Scientist: A tryptophan on one of the target's helices marks this site, with leucines and acidic residues nearby. The target is the eIF-4F 25 kDa subunit from Ascaridoidea, and the binder is an 84-residue minibinder.

Target: MVQPPSSLNWGADYYMFKEGIKPMWEDDNNIKGGRWLIVIDRQRRAQSLDEYWLELLLAITGEQFEDYGDQICGAAVNVRQRGDKVISLWTRDSYRDEANLRIGQIMKVKLNIPDSEPILYEVHRVCAALLIFYC

Starting binder: MSKKFSKEAKGMLYIQGLIPIQRMAAYPGPPPKDKNGKVISKNEYYMNKFKNRLIEIFGEKEYKKIVKLGEKMLNEILKEYKKR

Predicted complex (target, then binder):
């Protein structure tokens, strides 16, 4: 929809980041940060993905993260190899435990994710280092 | 000064919000009714829900700007696609 129809193949990504922040972990604004993520496996309905993405976009553009808005970098949807999709909310400073916890709690509320369903936080630099070690 | 989402981000929000509405409107089921009980199309029903969410978050004045910007951007995207 935002991209040409030819780009809607299984490799397409969606993202929305603050102006001046590239949607890559290597960007100066992302490199010391991390992301809250949810994996939507292939067996789940596509409706859940679309609803989660819409609510996440509303939350970040609507400044719904209280005093922690400066920690929000952007949001992304990526496709894993098996067809699972990952919805993620990127934060600036991974070491800010209180801010990141509150951001994750707000994300769960806004996306109507039940308390019993956990969301995961990944530190960008640590995740990248682990992938390199599997060479 | 901290970084901000661009003005165009809200236009893109509008455009990307159309995707789940189109998908939800395609689901089978009986025709919905508005708040007054009148039968309306599924597309109108879900578009009204999206409108109400935008107004709730941004207010009515900003909502109108968002729709205008989003429609303009969508037309530009579609026009550029047709040239290819």
């Amino acid at each position: 929809m935002v991209q040409p129809p030819s780009s809607l193949n299984w490799g397409a990504d969606y993202y929305m980041f603050k102006e001046g922040i590239k949607p890559m972990w290597e960007d100066d604004n992302n490199i010391k940060g991390g992301r809250w993520l949810i994996v939507i496996d292939r067996q789940r309905r596509a409706q859940s993905l679309d609803e989660y993405w819409l609510e996440l976009l509303l939350a970040i553009t609507g400044e719904q993260f209280e005093d922690y808005g400066d920690q929000i970098c952007g949001a992304a949807v990526n496709v894993r190899q098996r067809g699972d999709k990952v919805i993620s909310l990127w934060t600036r400073d991974s070491y800010r435990d209180e801010a990141n916890l509150r951001i994750g709690q707000i994300m769960k509320v806004k996306l109507n994710i039940p308390d019993s369903e956990p969301i995961l936080y990944e530190v960008h630099r640590v995740c990248a280092a682990l992938l390199i070690f599997y060479c | 000064m901290s970084k901000k989402f661009s003005k165009e981000a809200k236009g893109m929000l509008y455009i990307q919000g159309l995707i789940p509405i189109q998908r939800m409107a395609a689901y089978p089921g009986p025709p919905p009714k508005d708040k007054n009980g009148k039968v309306i199309s599924k597309n109108e029903y879900y578009m009204n829900k999206f409108k109400n969410r935008l107004i709730e978050i941004f207010g009515e004045k900003e909502y109108k700007k968002i729709v205008k910007l989003g429609e303009k951007m969508l037309n530009e995207i579609l026009k550029e696609y047709k040239k290819r």

Colleague: Every structure and binding effect we discuss is predicted by computation, not measured. Each round is compared with the baseline, the best design so far.

Scientist: Does P20L/R53A, in the binder's first and second helices, bring stronger binding than the start?

Colleague: Yes, stronger binding is predicted. Binder P20 rests against target D50, whereas leucine also reaches W53, that tryptophan, and L54. Binder R53 gives up its salt bridge to target E55, and the alanine only grazes L58. Binder R23 and Y27 gain hydrogen bonds to target Y14 and D50, respectively. Covering more hydrophobic surface plausibly helps, though neither substitution is isolated. Both enter the baseline.

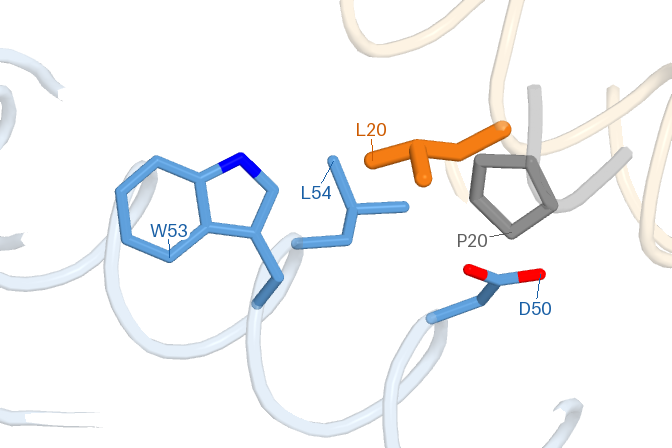
P20L beside target D50, W53 and L54, with the old side chain gray, the new one orange and target residues blue. The close-ups each come from a single predicted structure, whose polar contacts are dashed; the text follows the consensus of the predictions, so the two can differ.

Scientist: Is F5L/Y27K, in two binder loops, an upgrade?

Colleague: No, a large predicted downgrade. Binder F5 nestles among target M16, F17, K18 and I60, while Y27 lies against target A46 and Q47 and hydrogen-bonds to D50. With both rings gone, the binder cannot be placed reliably. Either loss could be responsible.

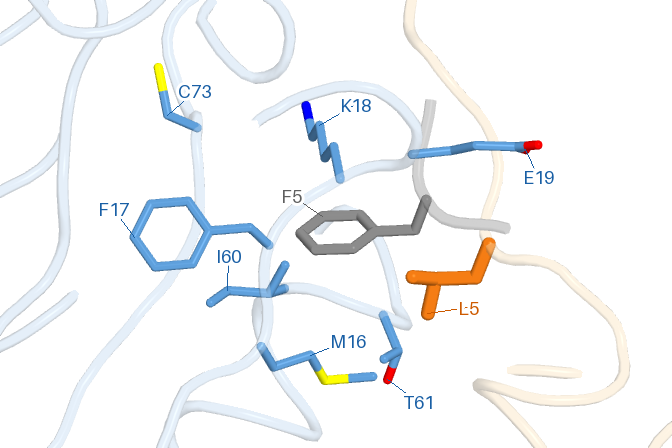
F5L near target M16, F17, K18 and I60.

Scientist: How would you rate A9Q, in the first helix?

Colleague: Most likely harmful, by the prediction. Alanine just brushes target M16 and T61; glutamine hydrogen-bonds to the backbone of target F17. Binder F5 gains contact with target T61, but binder S6 loses target E19. The new bond apparently doesn't repay its costs here, so the baseline stands.

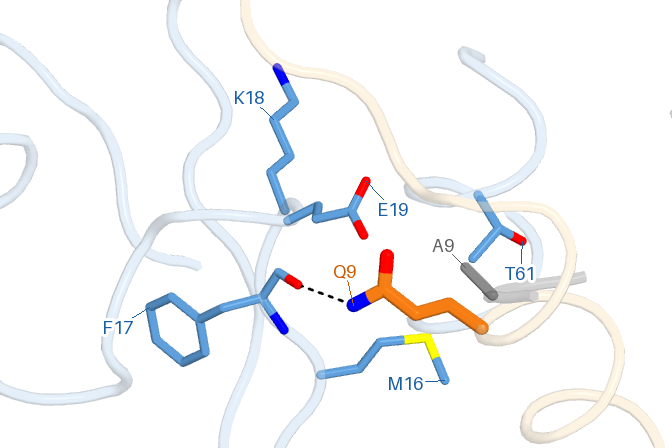
A9Q near target M16, F17, E19 and T61.

Scientist: Does M24G/A53L, in the first and second helices, strengthen binding?

Colleague: No, predicted binding weakens sharply, and no dependable arrangement emerges. In the baseline, binder M24 lies across target D50 and E51, and A53 skims target L58. Glycine removes a side chain and tends to loosen helices, a possible cause, but the bulkier leucine may share the blame.

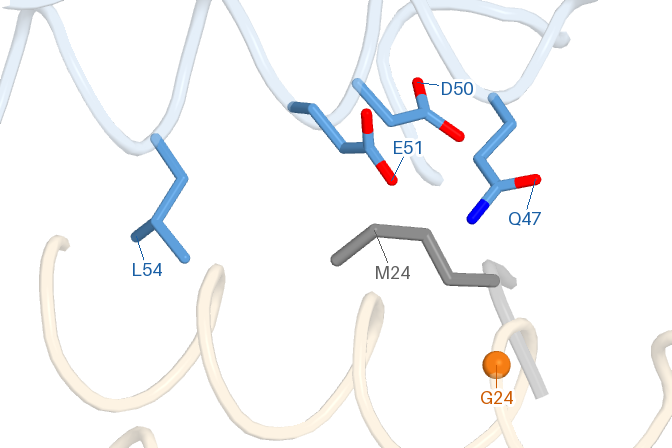
M24G near target Q47, D50, E51 and L54.

Scientist: Is Y27L alone an upgrade?

Colleague: No, a steep downgrade in the model. Leucine still meets target Q47, but loses A46 and the hydrogen bond to D50. Binder Y46 also loses its hydrogen bond to target Q47. New contacts from binder K3 to target N29 and binder F5 to target G74 don't compensate. This partly polar patch seems to suit tyrosine's reach and hydroxyl.

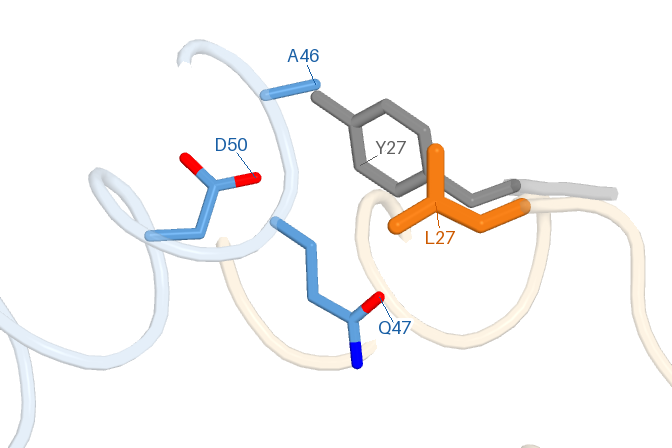
Y27L beside target A46, Q47 and D50.

Scientist: Rate L20P/M24L, both in the first helix.

Colleague: Very harmful, the prediction suggests, with no trustworthy bound structure. The pair removes the leucine covering target D50, W53 and L54, and puts a branched side chain where methionine meets target D50 and E51. Restoring proline may cost packing and helix stability, but its effect can't be separated from that of M24L.

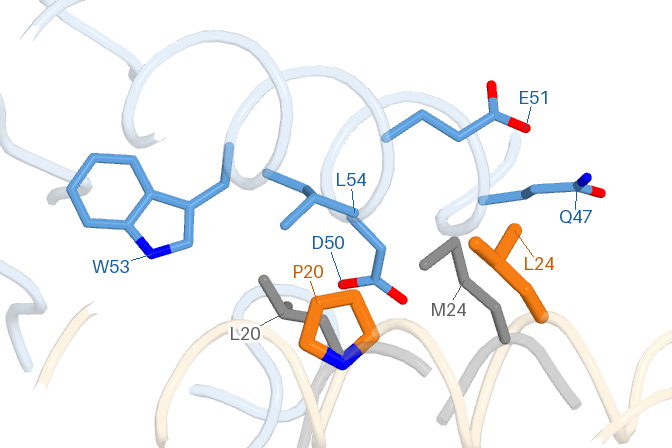
L20P/M24L near target D50, E51, W53 and L54.

Scientist: Does F5M bind more strongly than the baseline?

Colleague: No, computed binding is far weaker. The binder's placement becomes uncertain, and this time position 5 is the only change. Methionine is hydrophobic too, so I infer that the surface formed by target M16, F17, K18 and I60 prefers phenylalanine's broad, rigid ring.

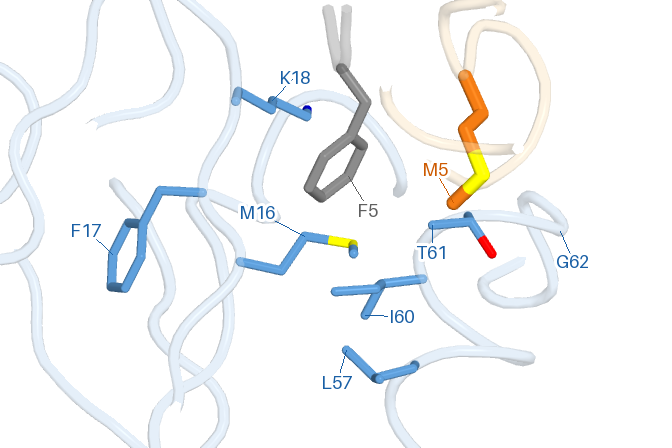
F5M, with the variant laid onto the earlier design's pose, near target M16, F17, K18 and I60.

Scientist: Is L13R/F50V, in the first and second helices, an upgrade?

Colleague: No, a major downgrade is expected, without a convincing complex. Binder L13 sits against target L57 and L58, and binder F50 against target L54. Arginine would bring charge to those leucines, and valine would cover less of them. Either could spoil the fit.

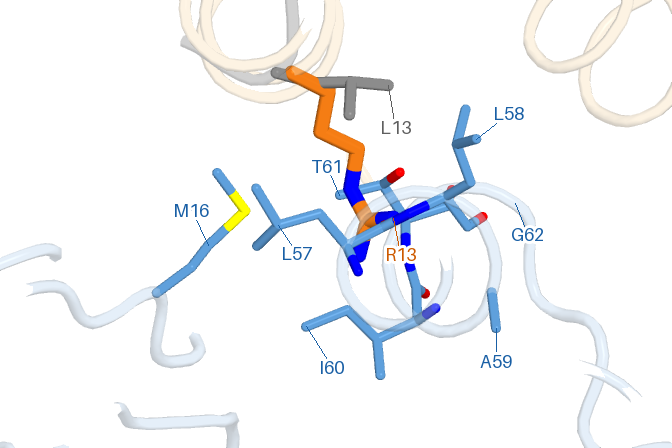
L13R, with the variant laid onto the earlier design's pose, near target L57 and L58.

Scientist: How does K4E/F5V rate, in the opening loop?

Colleague: Most likely very harmful, as modelled. The binder sits differently, and neither new residue holds a lasting contact. Gone are the backbone hydrogen bond between binder K4 and target E19, and the packing of binder F5. Losing the ring could suffice, given F5M, though the charge reversal may contribute.

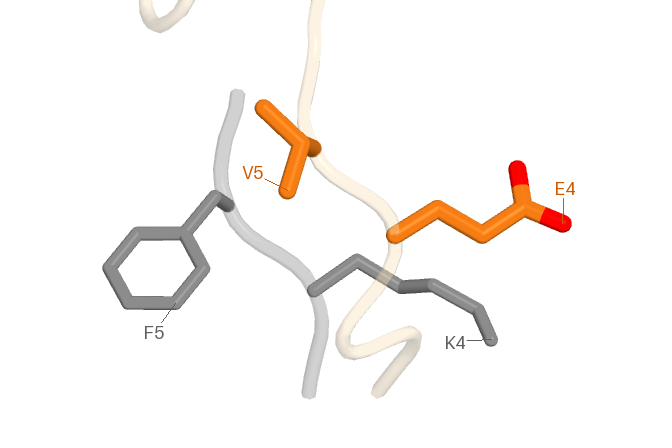
K4E/F5V, with the old binder laid onto the new pose and no target residue close enough to draw.

Scientist: Does N75K, in the third helix, bring stronger binding?

Colleague: Yes, predicted binding strengthens. Neither asparagine nor lysine keeps in touch with the target, so the contacts don't explain it. Lysine generally suits a helix better, but that is only a guess at the cause. N75K joins P20L/R53A in the baseline.

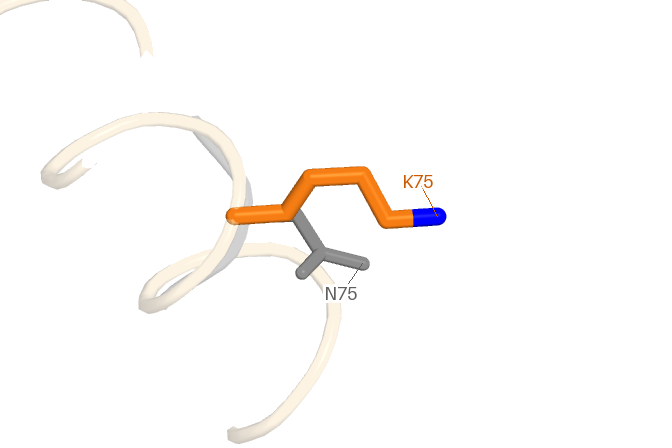
N75K, with no target residue close enough to draw.

Scientist: Is F5L/I19L an upgrade on that?

Colleague: No, a severe predicted downgrade, with the binding geometry unresolved. Binder I19, in the first helix, has no consistent target partner, while F5 now reaches target I72 as well as its usual neighbours. Suspicion falls on the lost ring, although this pair doesn't isolate it.

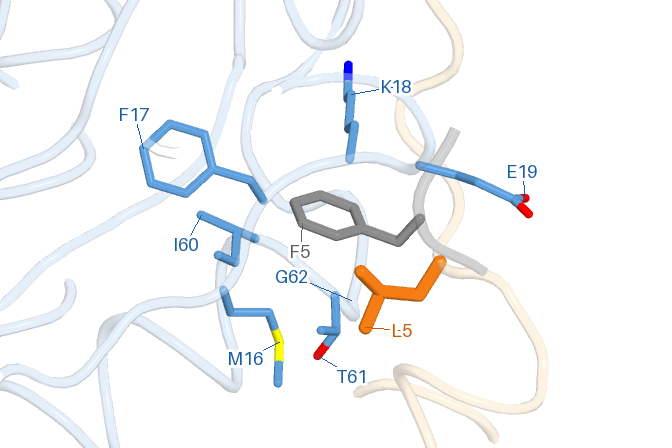
F5L, with the variant laid onto the earlier design's pose, near target M16, F17, K18 and I60.

Scientist: Rate A9Q/V39I, pairing the earlier glutamine with a loop substitution.

Colleague: Beneficial, most likely, according to the prediction. Binder Q9 again replaces alanine's faint contacts with a hydrogen bond to the target's F17 backbone. Binder F5 trades target I72 for T61, S6 loses target E19, and Y27 loses a hydrogen bond to the target's Q47 backbone. Position 39 makes no steady contact before or after.

Scientist: Why does that differ from A9Q alone?

Colleague: The contacts don't say. Both V39I and N75K are present now, so glutamine can't simply take the credit. A9Q and V39I are carried forward together.

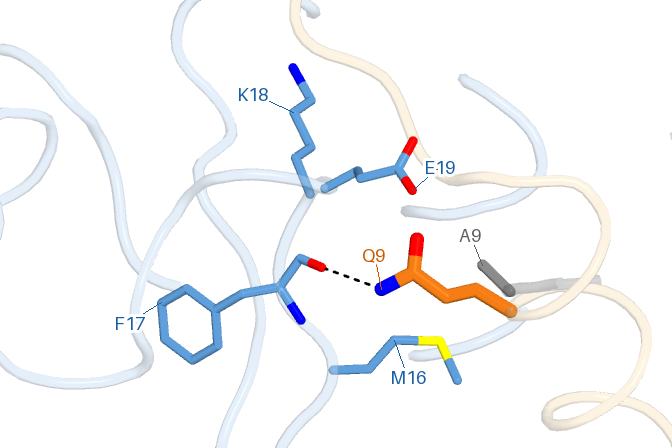
A9Q beside target M16, F17, K18 and E19.

Scientist: Does M12F/Y27I, in the first helix and the following loop, improve binding?

Colleague: No, modelled binding weakens greatly. Binder M12 lightly brushes target V2 and M16, and phenylalanine brushes only M16. Isoleucine at 27 keeps target Q47 but loses A46. Binder Q16 and Y46 lose their hydrogen bonds to target W53 and Q47, and binder M24 leaves target D50, despite added packing by binder F5 and Q9. The resemblance to Y27L suggests that the missing tyrosine contributes.

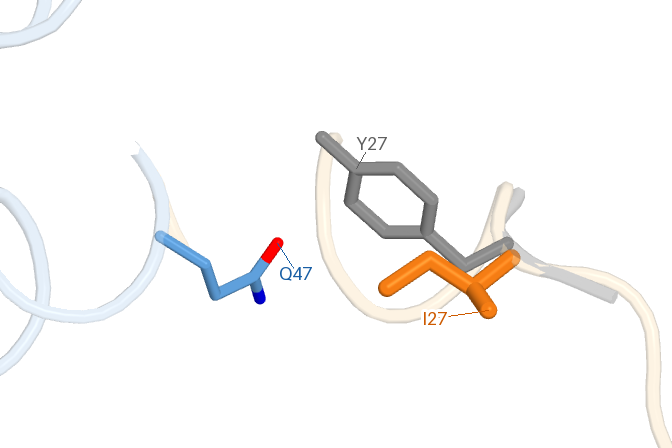
Y27I beside target Q47, with the old binder laid onto the new pose.

Scientist: Is F5L/G17M an upgrade?

Colleague: No, a large computed downgrade, and where the binder sits is unclear. Binder G17, in the first helix, only just meets target L54, so methionine might crowd that spot. But leucine also removes the ring from target M16, F17, K18, I60 and T61, so we learn little about position 17 itself.

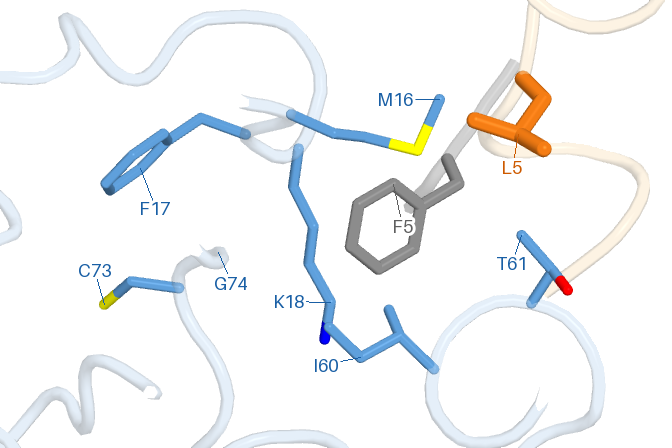
F5L near target M16, F17, K18, I60 and T61.

Scientist: What is your rating of K3F/F50Y?

Colleague: Most likely very harmful to predicted binding. Phenylalanine at binder position 3 keeps lysine's contacts with target K18, I21 and N29 and adds G20. Tyrosine at 50 still leans on target L54 and L58. These contacts don't account for the drop. A hydroxyl beside leucines could be costly, as could losing the lysine's charge.

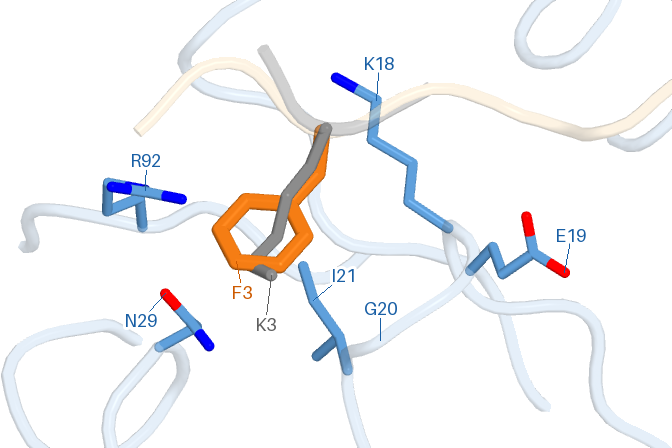
K3F near target K18, G20, I21 and N29.

Scientist: Does Q16H/R23P, both in the first helix, give stronger binding?

Colleague: No, much weaker binding is expected. Histidine keeps target L57 and meets Y14, but lacks glutamine's hydrogen bond to W53. Proline touches target P4 and forfeits arginine's salt bridge to D50. Binder Y27 also loses target A46, and binder Y46 its hydrogen bond to target Q47. Lost polar pairing and a helix strained by proline are both plausible causes. The baseline stays.

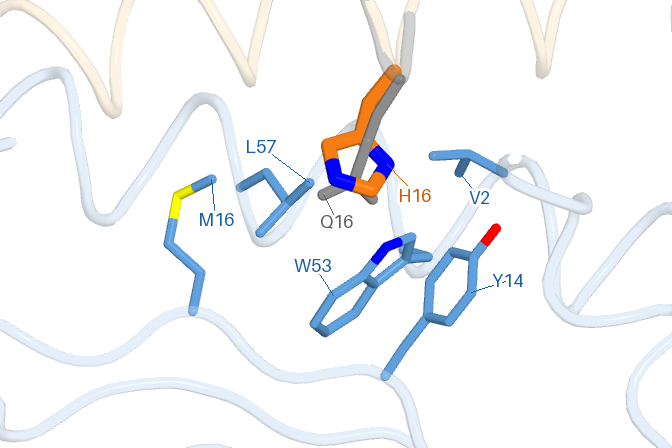
Q16H near target Y14, W53 and L57.

Scientist: Which design comes out best overall?

Colleague: The one carrying A9Q/P20L/V39I/R53A/N75K. It is predicted to bind far better than the start, and its interface is modelled with confidence.

Final binder: MSKKFSKEQKGMLYIQGLILIQRMAAYPGPPPKDKNGKIISKNEYYMNKFKNALIEIFGEKEYKKIVKLGEKMLKEILKEYKKR

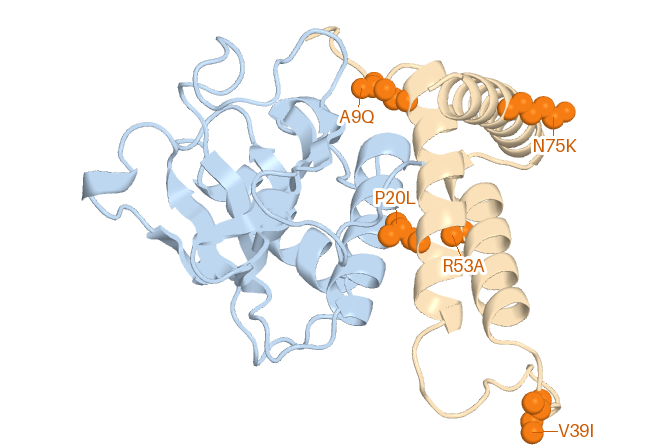
The whole final complex, with the target pale blue, the binder pale orange and side chains that differ from the start as orange spheres.

Scientist: So what does this target want from a binder?

Colleague: The predictions most clearly favor two aromatic residues, since replacing either alone is very costly. Binder F5 fits against target M16, F17, K18, I60 and T61, and binder Y27 against target A46 and Q47.

They also favor hydrophobic cover along the target's W53 helix, though that evidence comes from paired substitutions. Binder L13 meets target L57 and L58, binder L20 meets target W53 and L54, and binder F50 meets target L54 and L58, while binder M24 lies over target D50 and E51. The binder's L54, I57 and F58 extend that surface but are untested.

Around it, the favored design has matched polar partners: binder Q16 with target W53, binder R23 with target D50, and binder Y46 with target Q47. The binder's K4 backbone and Q9 side chain hydrogen-bond to the target backbone at E19 and F17, respectively, although the value of Q9 is uncertain.

Scientist: And what should a designer avoid?

Colleague: Above all, the predictions disfavor non-aromatic replacements at binder positions 5 and 27, even hydrophobic ones. More tentatively, they argue against charge facing the target's leucines, and against introducing proline or glycine along the first helix's binding face. Nor do they reward contacts for their own sake: a design can gain a hydrogen bond and fare worse, or surrender a salt bridge and fare better.